User: How can a binder cover a hydrophobic patch where helices meet strands while accommodating the charged side chains around it? My target is an AMP-binding enzyme from Betaproteobacteria, possibly just one domain.

Target: MAEAAVVGKPHEVKGEAVVAFVVLKGPRPTGEEARKIAAELKSWVAHEIGKIAQPDDIRFGENLPKTRSGKIMRRLLRSIAKGEEITQDTSTLENPQILDQLQEPA

Starting minibinder: QEEAVREMKRELRQRKRAVRKALRRRQRRKRNDDDDDEDDADDELLKALEKFIKVLVDFLGRPDWKALLKAILQ

In silico complex, binder last:
């Protein structure tokens, strides 16, 4: 059940920010626990790859939006990351609260 | 147990190499100024990073993940 998807969004300083949407095997973390896990993931990427690849934002959900074929809906995730109005078809979502969860920053 | 750690080290190394390769290609394409290829290069980098993060997130589900990460980073 662990999943991840990474998208980009415009960034005022560096041109493009990296946003990671994460589903952990356990319960969806919130509050301080979510911030700790996000910080650990960011630190790992910066250490292993470099700061240029470090996610600027990590968000946690209970699931990721997927098409009927099971592919992650990256265009929808980009809209969520940008805070834009969602115009894509969301009829395949198992739970509409997935969108609210992924719109909430860690 | 040792085989699982070795496989995980190999997978992390492979994903890290893919991200670094995608970063070099992205920087090279931006200098060449190709609008259509620029979007593809950004997608390549983000997908490679996504796979690396998936491995990390799977790893966080293990009860011994801190000890394993320390051993892998050695």

Expert: It needs nonpolar side chains that fit the patch and polar ones suited to the rim. All structures and binding changes here are computed predictions, not measurements. Substitutions are always in the binder, made on the reference, the best design so far.

User: The first trial is R26M, L46Y and W65Y. R26 pairs with target E16, L46 touches target V6, V7 and V18, and W65 touches target E40. How does the interaction change?

Expert: It is predicted to be essentially unaltered, so the reference stays. The tyrosines hydrogen-bond to target E16 and E40, perhaps offsetting the lost salt bridge.

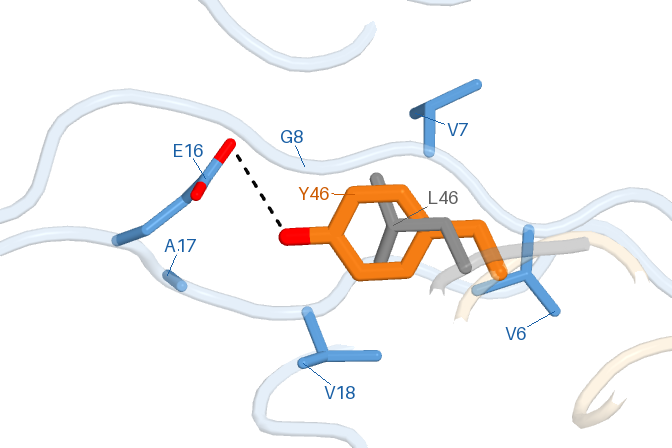
L46Y near target V6, V7, G8 and E16, with the old side chain gray, the new orange and the target blue. The close-ups each come from a single predicted structure, whose polar contacts are dashed; only those that persist from model to model count as bonds in the text.

User: Are R20H and E50K favourable? R20 hydrogen-bonds to the target's E48 backbone; E50 bonds to its V6 backbone and pairs with its R74.

Expert: Neutral in prediction, and not kept. Those bonds go, but H20 meets target I49 and K50 still lies along target A4 to V6, so packing may suffice.

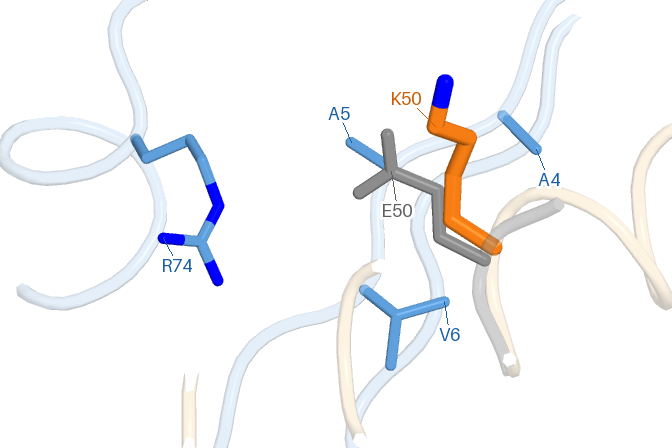
E50K beside target A4, A5, V6 and R74.

User: Label L45F with K47R as gain, loss or neutral. L45 has no steady contact, and K47 grazes target R74.

Expert: A predicted gain, and the new reference. F45 reaches target A53, while R47 hydrogen-bonds to the target's V6 backbone despite lying against R74, a like charge. Either addition could be responsible.

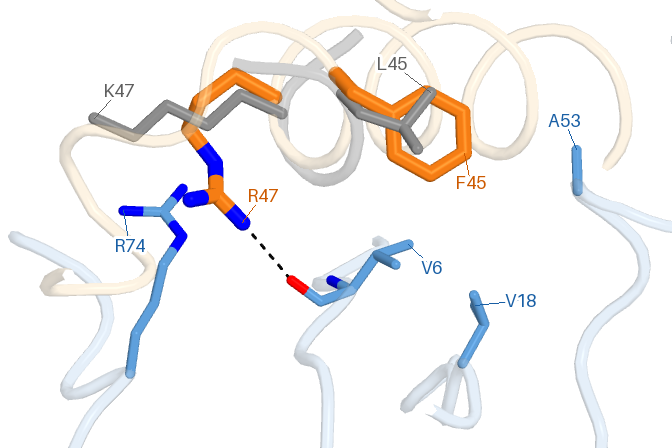
K47R and L45F near target V6, A53 and R74.

User: Could L23F with F45Y weaken the interaction? L23 touches target I52, and F45 target A53.

Expert: Unlikely; predicted binding stays similar, and the reference stands. F23 keeps the same partner and Y45 only brushes target I52 and A53, so the extra bulk seems to add little.

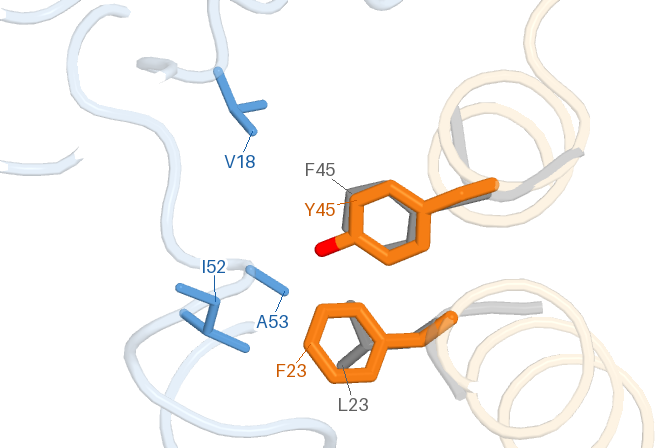
F45Y and L23F near target I52 and A53.

User: Should K16E, L49R and L56F bind worse? K16 pairs with target E48, L49 touches target A53, and L56 touches target L41 and W44.

Expert: Yes, far worse in prediction, so they are discarded. F56 keeps its partners, but binder E16 now faces the like charge of target E48. R49, despite a backbone hydrogen bond, puts charge against nonpolar target V18 and A53. Repulsion and buried charge are both plausible causes.

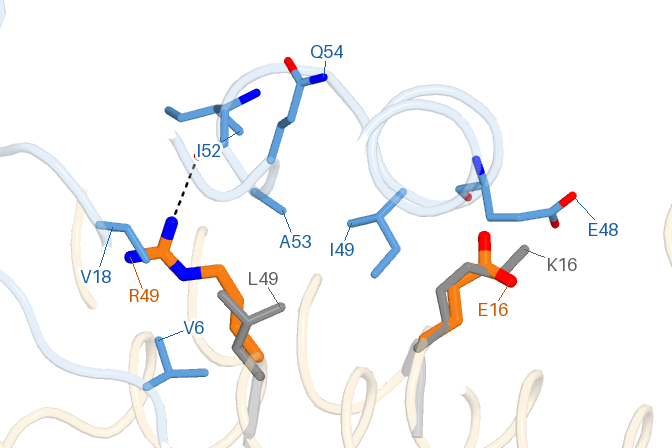
L49R and K16E near target V18, E48, I52 and A53.

User: Neither Q1 nor K66 steadily contacts the target. What do Q1S and K66R do?

Expert: They enhance the predicted interaction and are carried forward. S1 touches nothing, while R66 forms a salt bridge with target E40. Arginine's longer reach is the likelier explanation, though it is not isolated.

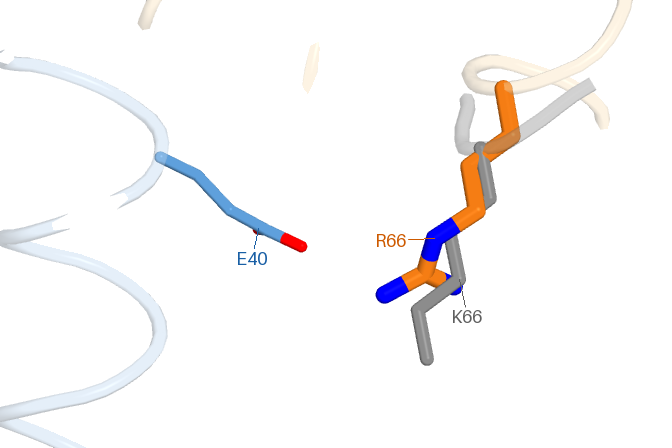
K66R beside target E40.

User: Are E50Q and L73M favourable? E50 pairs with target R74, and L73 touches target W44 and E48.

Expert: Neither favourable nor harmful, as modelled, and not kept. Q50 retains the backbone bond and hydrogen-bonds to target R74, suggesting the charge is dispensable. M73 stays on target W44.

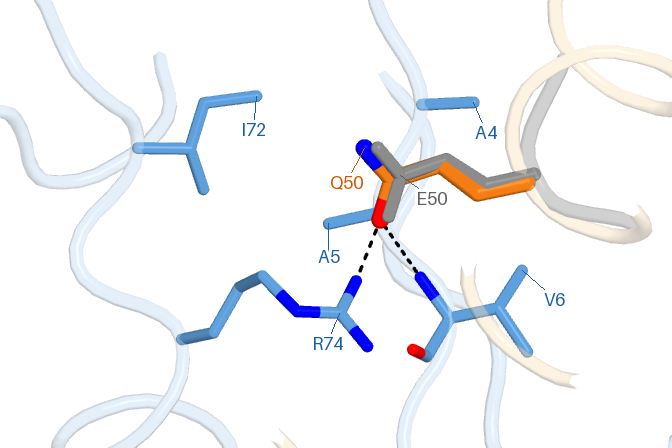
E50Q near target A4, V6 and R74.

User: How would you label D40A, L46Y and L60V? D40 bonds to the target's G8 backbone and pairs with its R78, but sits near its acidic E16. L46 touches target V7; L60 grazes target L24, I37 and L41.

Expert: A computed gain, and all are retained. A40 gives up its contacts, repulsion included. Y46 spans target V6 to G8 and hydrogen-bonds to E16, while V60 settles on target L24. Since L46Y earlier appeared in a neutral trial, the credit may lie elsewhere.

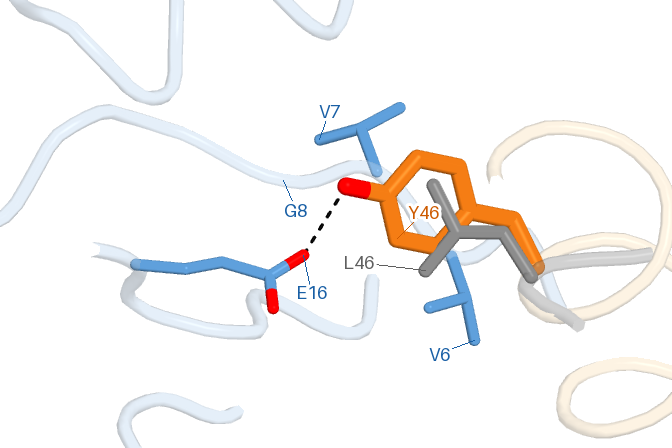
L46Y beside target V6, V7, G8 and E16.

User: Could R47D with R66M weaken binding? R47 bonds to the target's V6 backbone; R66 pairs with target E40 and touches K36.

Expert: Yes, the prediction is weaker, so both are dropped. D47 gains a salt bridge with target R74 but loses the backbone bond. M66 touches target E40 without pairing with it. The losses apparently outweigh the new bridge.

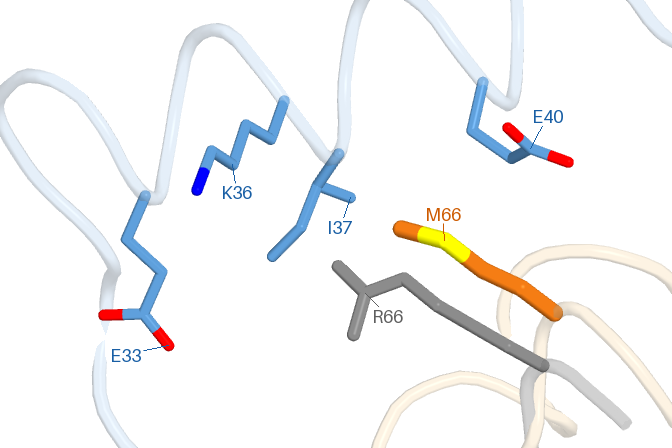
R66M near target K36, I37 and E40.

User: Should L12F with D42R bind worse? Neither original residue has a steady contact.

Expert: No, it is expected to bind better and becomes the reference. F12 has no steady partner and R42 only skims target E16, so direct contacts explain little. Replacing negative charge with positive near that glutamate may help.

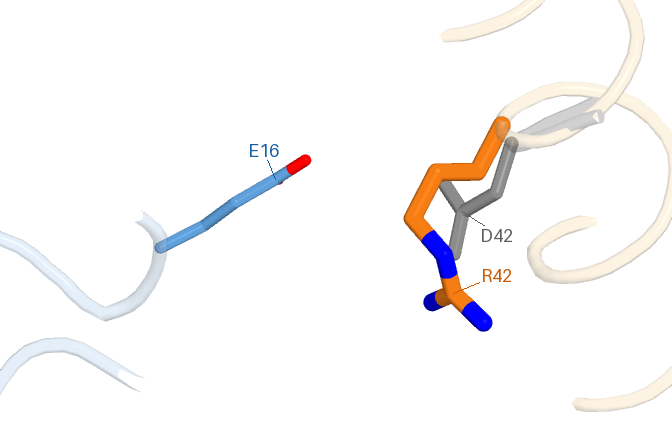
D42R near target E16.

User: How do R20L and R62Q alter the interaction? R20 bonds to the target's E48 backbone, and R62 sits near the like charge of target K25.

Expert: The predicted interaction barely changes, nor does the reference. L20 grazes target I49 and Q62 grazes K25. Binder K16 takes over the backbone bond, possibly compensating.

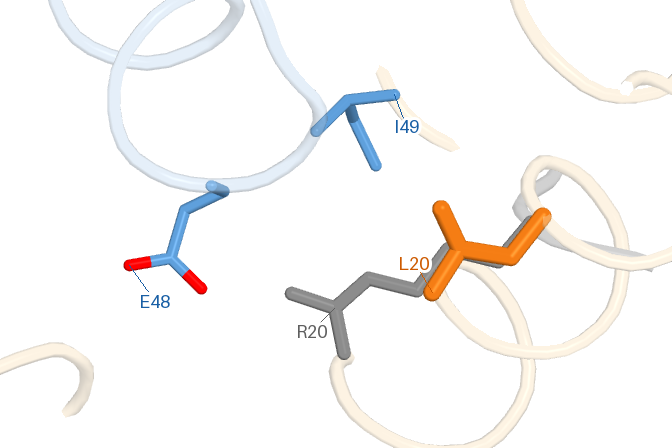
R20L near target E48 and I49.

User: Are L23I and L73M favourable? L23 rests on target I52, and L73 on target W44 and E48.

Expert: Predicted neutral, and not adopted. Both keep their partners, suggesting these positions accept various nonpolar shapes.

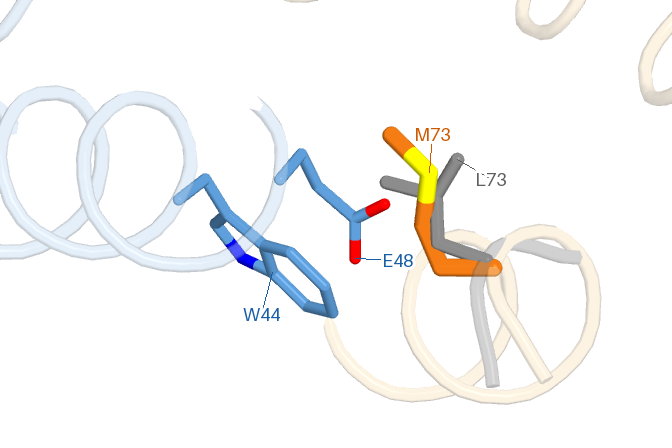
L73M beside target W44 and E48.

User: Is Y46L with R47E a gain, loss or neutral? Y46 covers target V6 to G8 and bonds to E16; R47 bonds to the target's V6 backbone.

Expert: Neutral in the model, so the reference stays. L46 touches only target V7 and E47 has no steady partner, but binder R42 now pairs with target E16, perhaps compensating. Tolerance of an acid here hints that R66M drove the earlier loss.

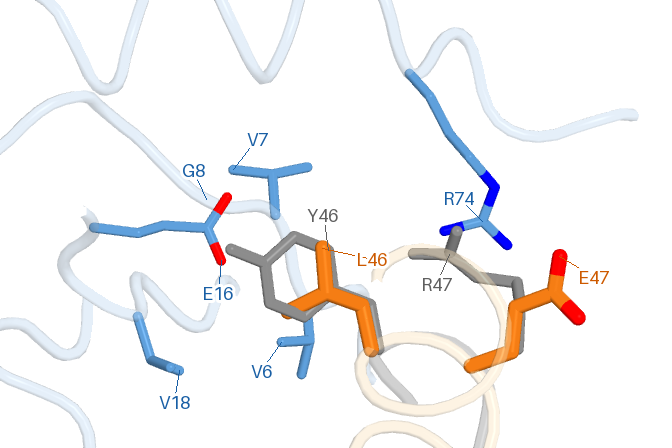
Y46L and R47E near target V6, V7, E16 and R74.

User: Could K54R with V60L weaken things? K54 brushes target A2 and A4, and V60 rests on target L24 and I37.

Expert: Yes, predicted binding falls, and neither is kept. R54 touches target A2, while L60 shifts to target L41. Valine may fit this corner better, consistent with L60V appearing in an earlier gain.

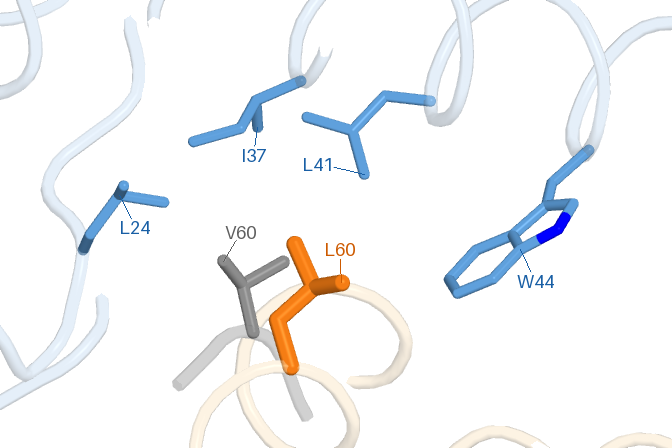
V60L among target L24, I37 and L41.

User: Should R47F, F52V and K70R bind worse? R47 bonds to the target's V6 backbone, F52 covers target V45, E48 and I49, and K70 touches target W44.

Expert: Yes, worse as computed, so they are set aside. None of the replacements holds a steady contact. Losing the ring at 52 is a likely cause, as valine is too short to cover that helix face.

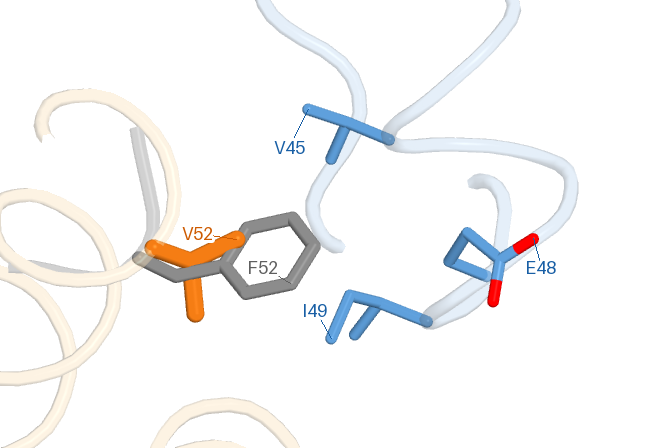
F52V near target V45, E48 and I49.

User: What do K21R and R26L do? K21 has no steady contact, and R26 pairs with target E16.

Expert: They leave predicted binding about the same and are not kept. Neither replacement holds a target contact, but binder R42 pairs with target E16, possibly standing in for R26.

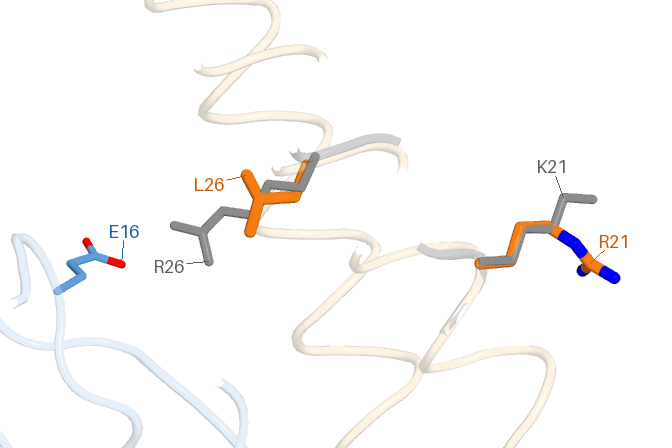
R26L and K21R, with target E16.

User: Which design is best overall, and what does this target want?

Expert: The best carries Q1S, L12F, D40A, D42R, L45F, L46Y, K47R, L60V and K66R, and is predicted to bind far better than the start.

Final design: SEEAVREMKREFRQRKRAVRKALRRRQRRKRNDDDDDEDAARDEFYRALEKFIKVLVDFVGRPDWRALLKAILQ

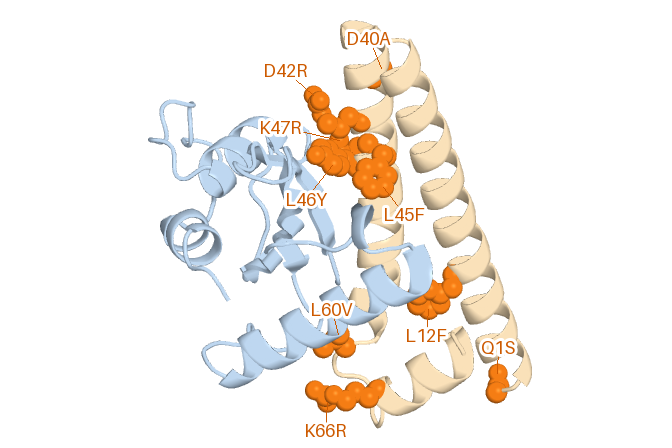
The final complex, with the target pale blue, the binder pale orange and changed side chains as orange spheres.

The predictions favor a nonpolar core, with binder L49, F52, I53, L56 and V57 covering target V6, V22, W44, V45 and I49. They also favor designs with a ring at 45 by target A53 and a compact valine at 60. At the rim, they favor positive binder residues facing target glutamates: K16 at E48, R66 at E40, and R26 or R42 at E16. Binder positions 20, 23, 46, 50 and 73 tolerate alternatives.

Although no substitution is tested alone, the predictions argue against an acid at binder position 16, charge at 49, a small side chain at 52, a larger one at 60 and loss of the charge at 66.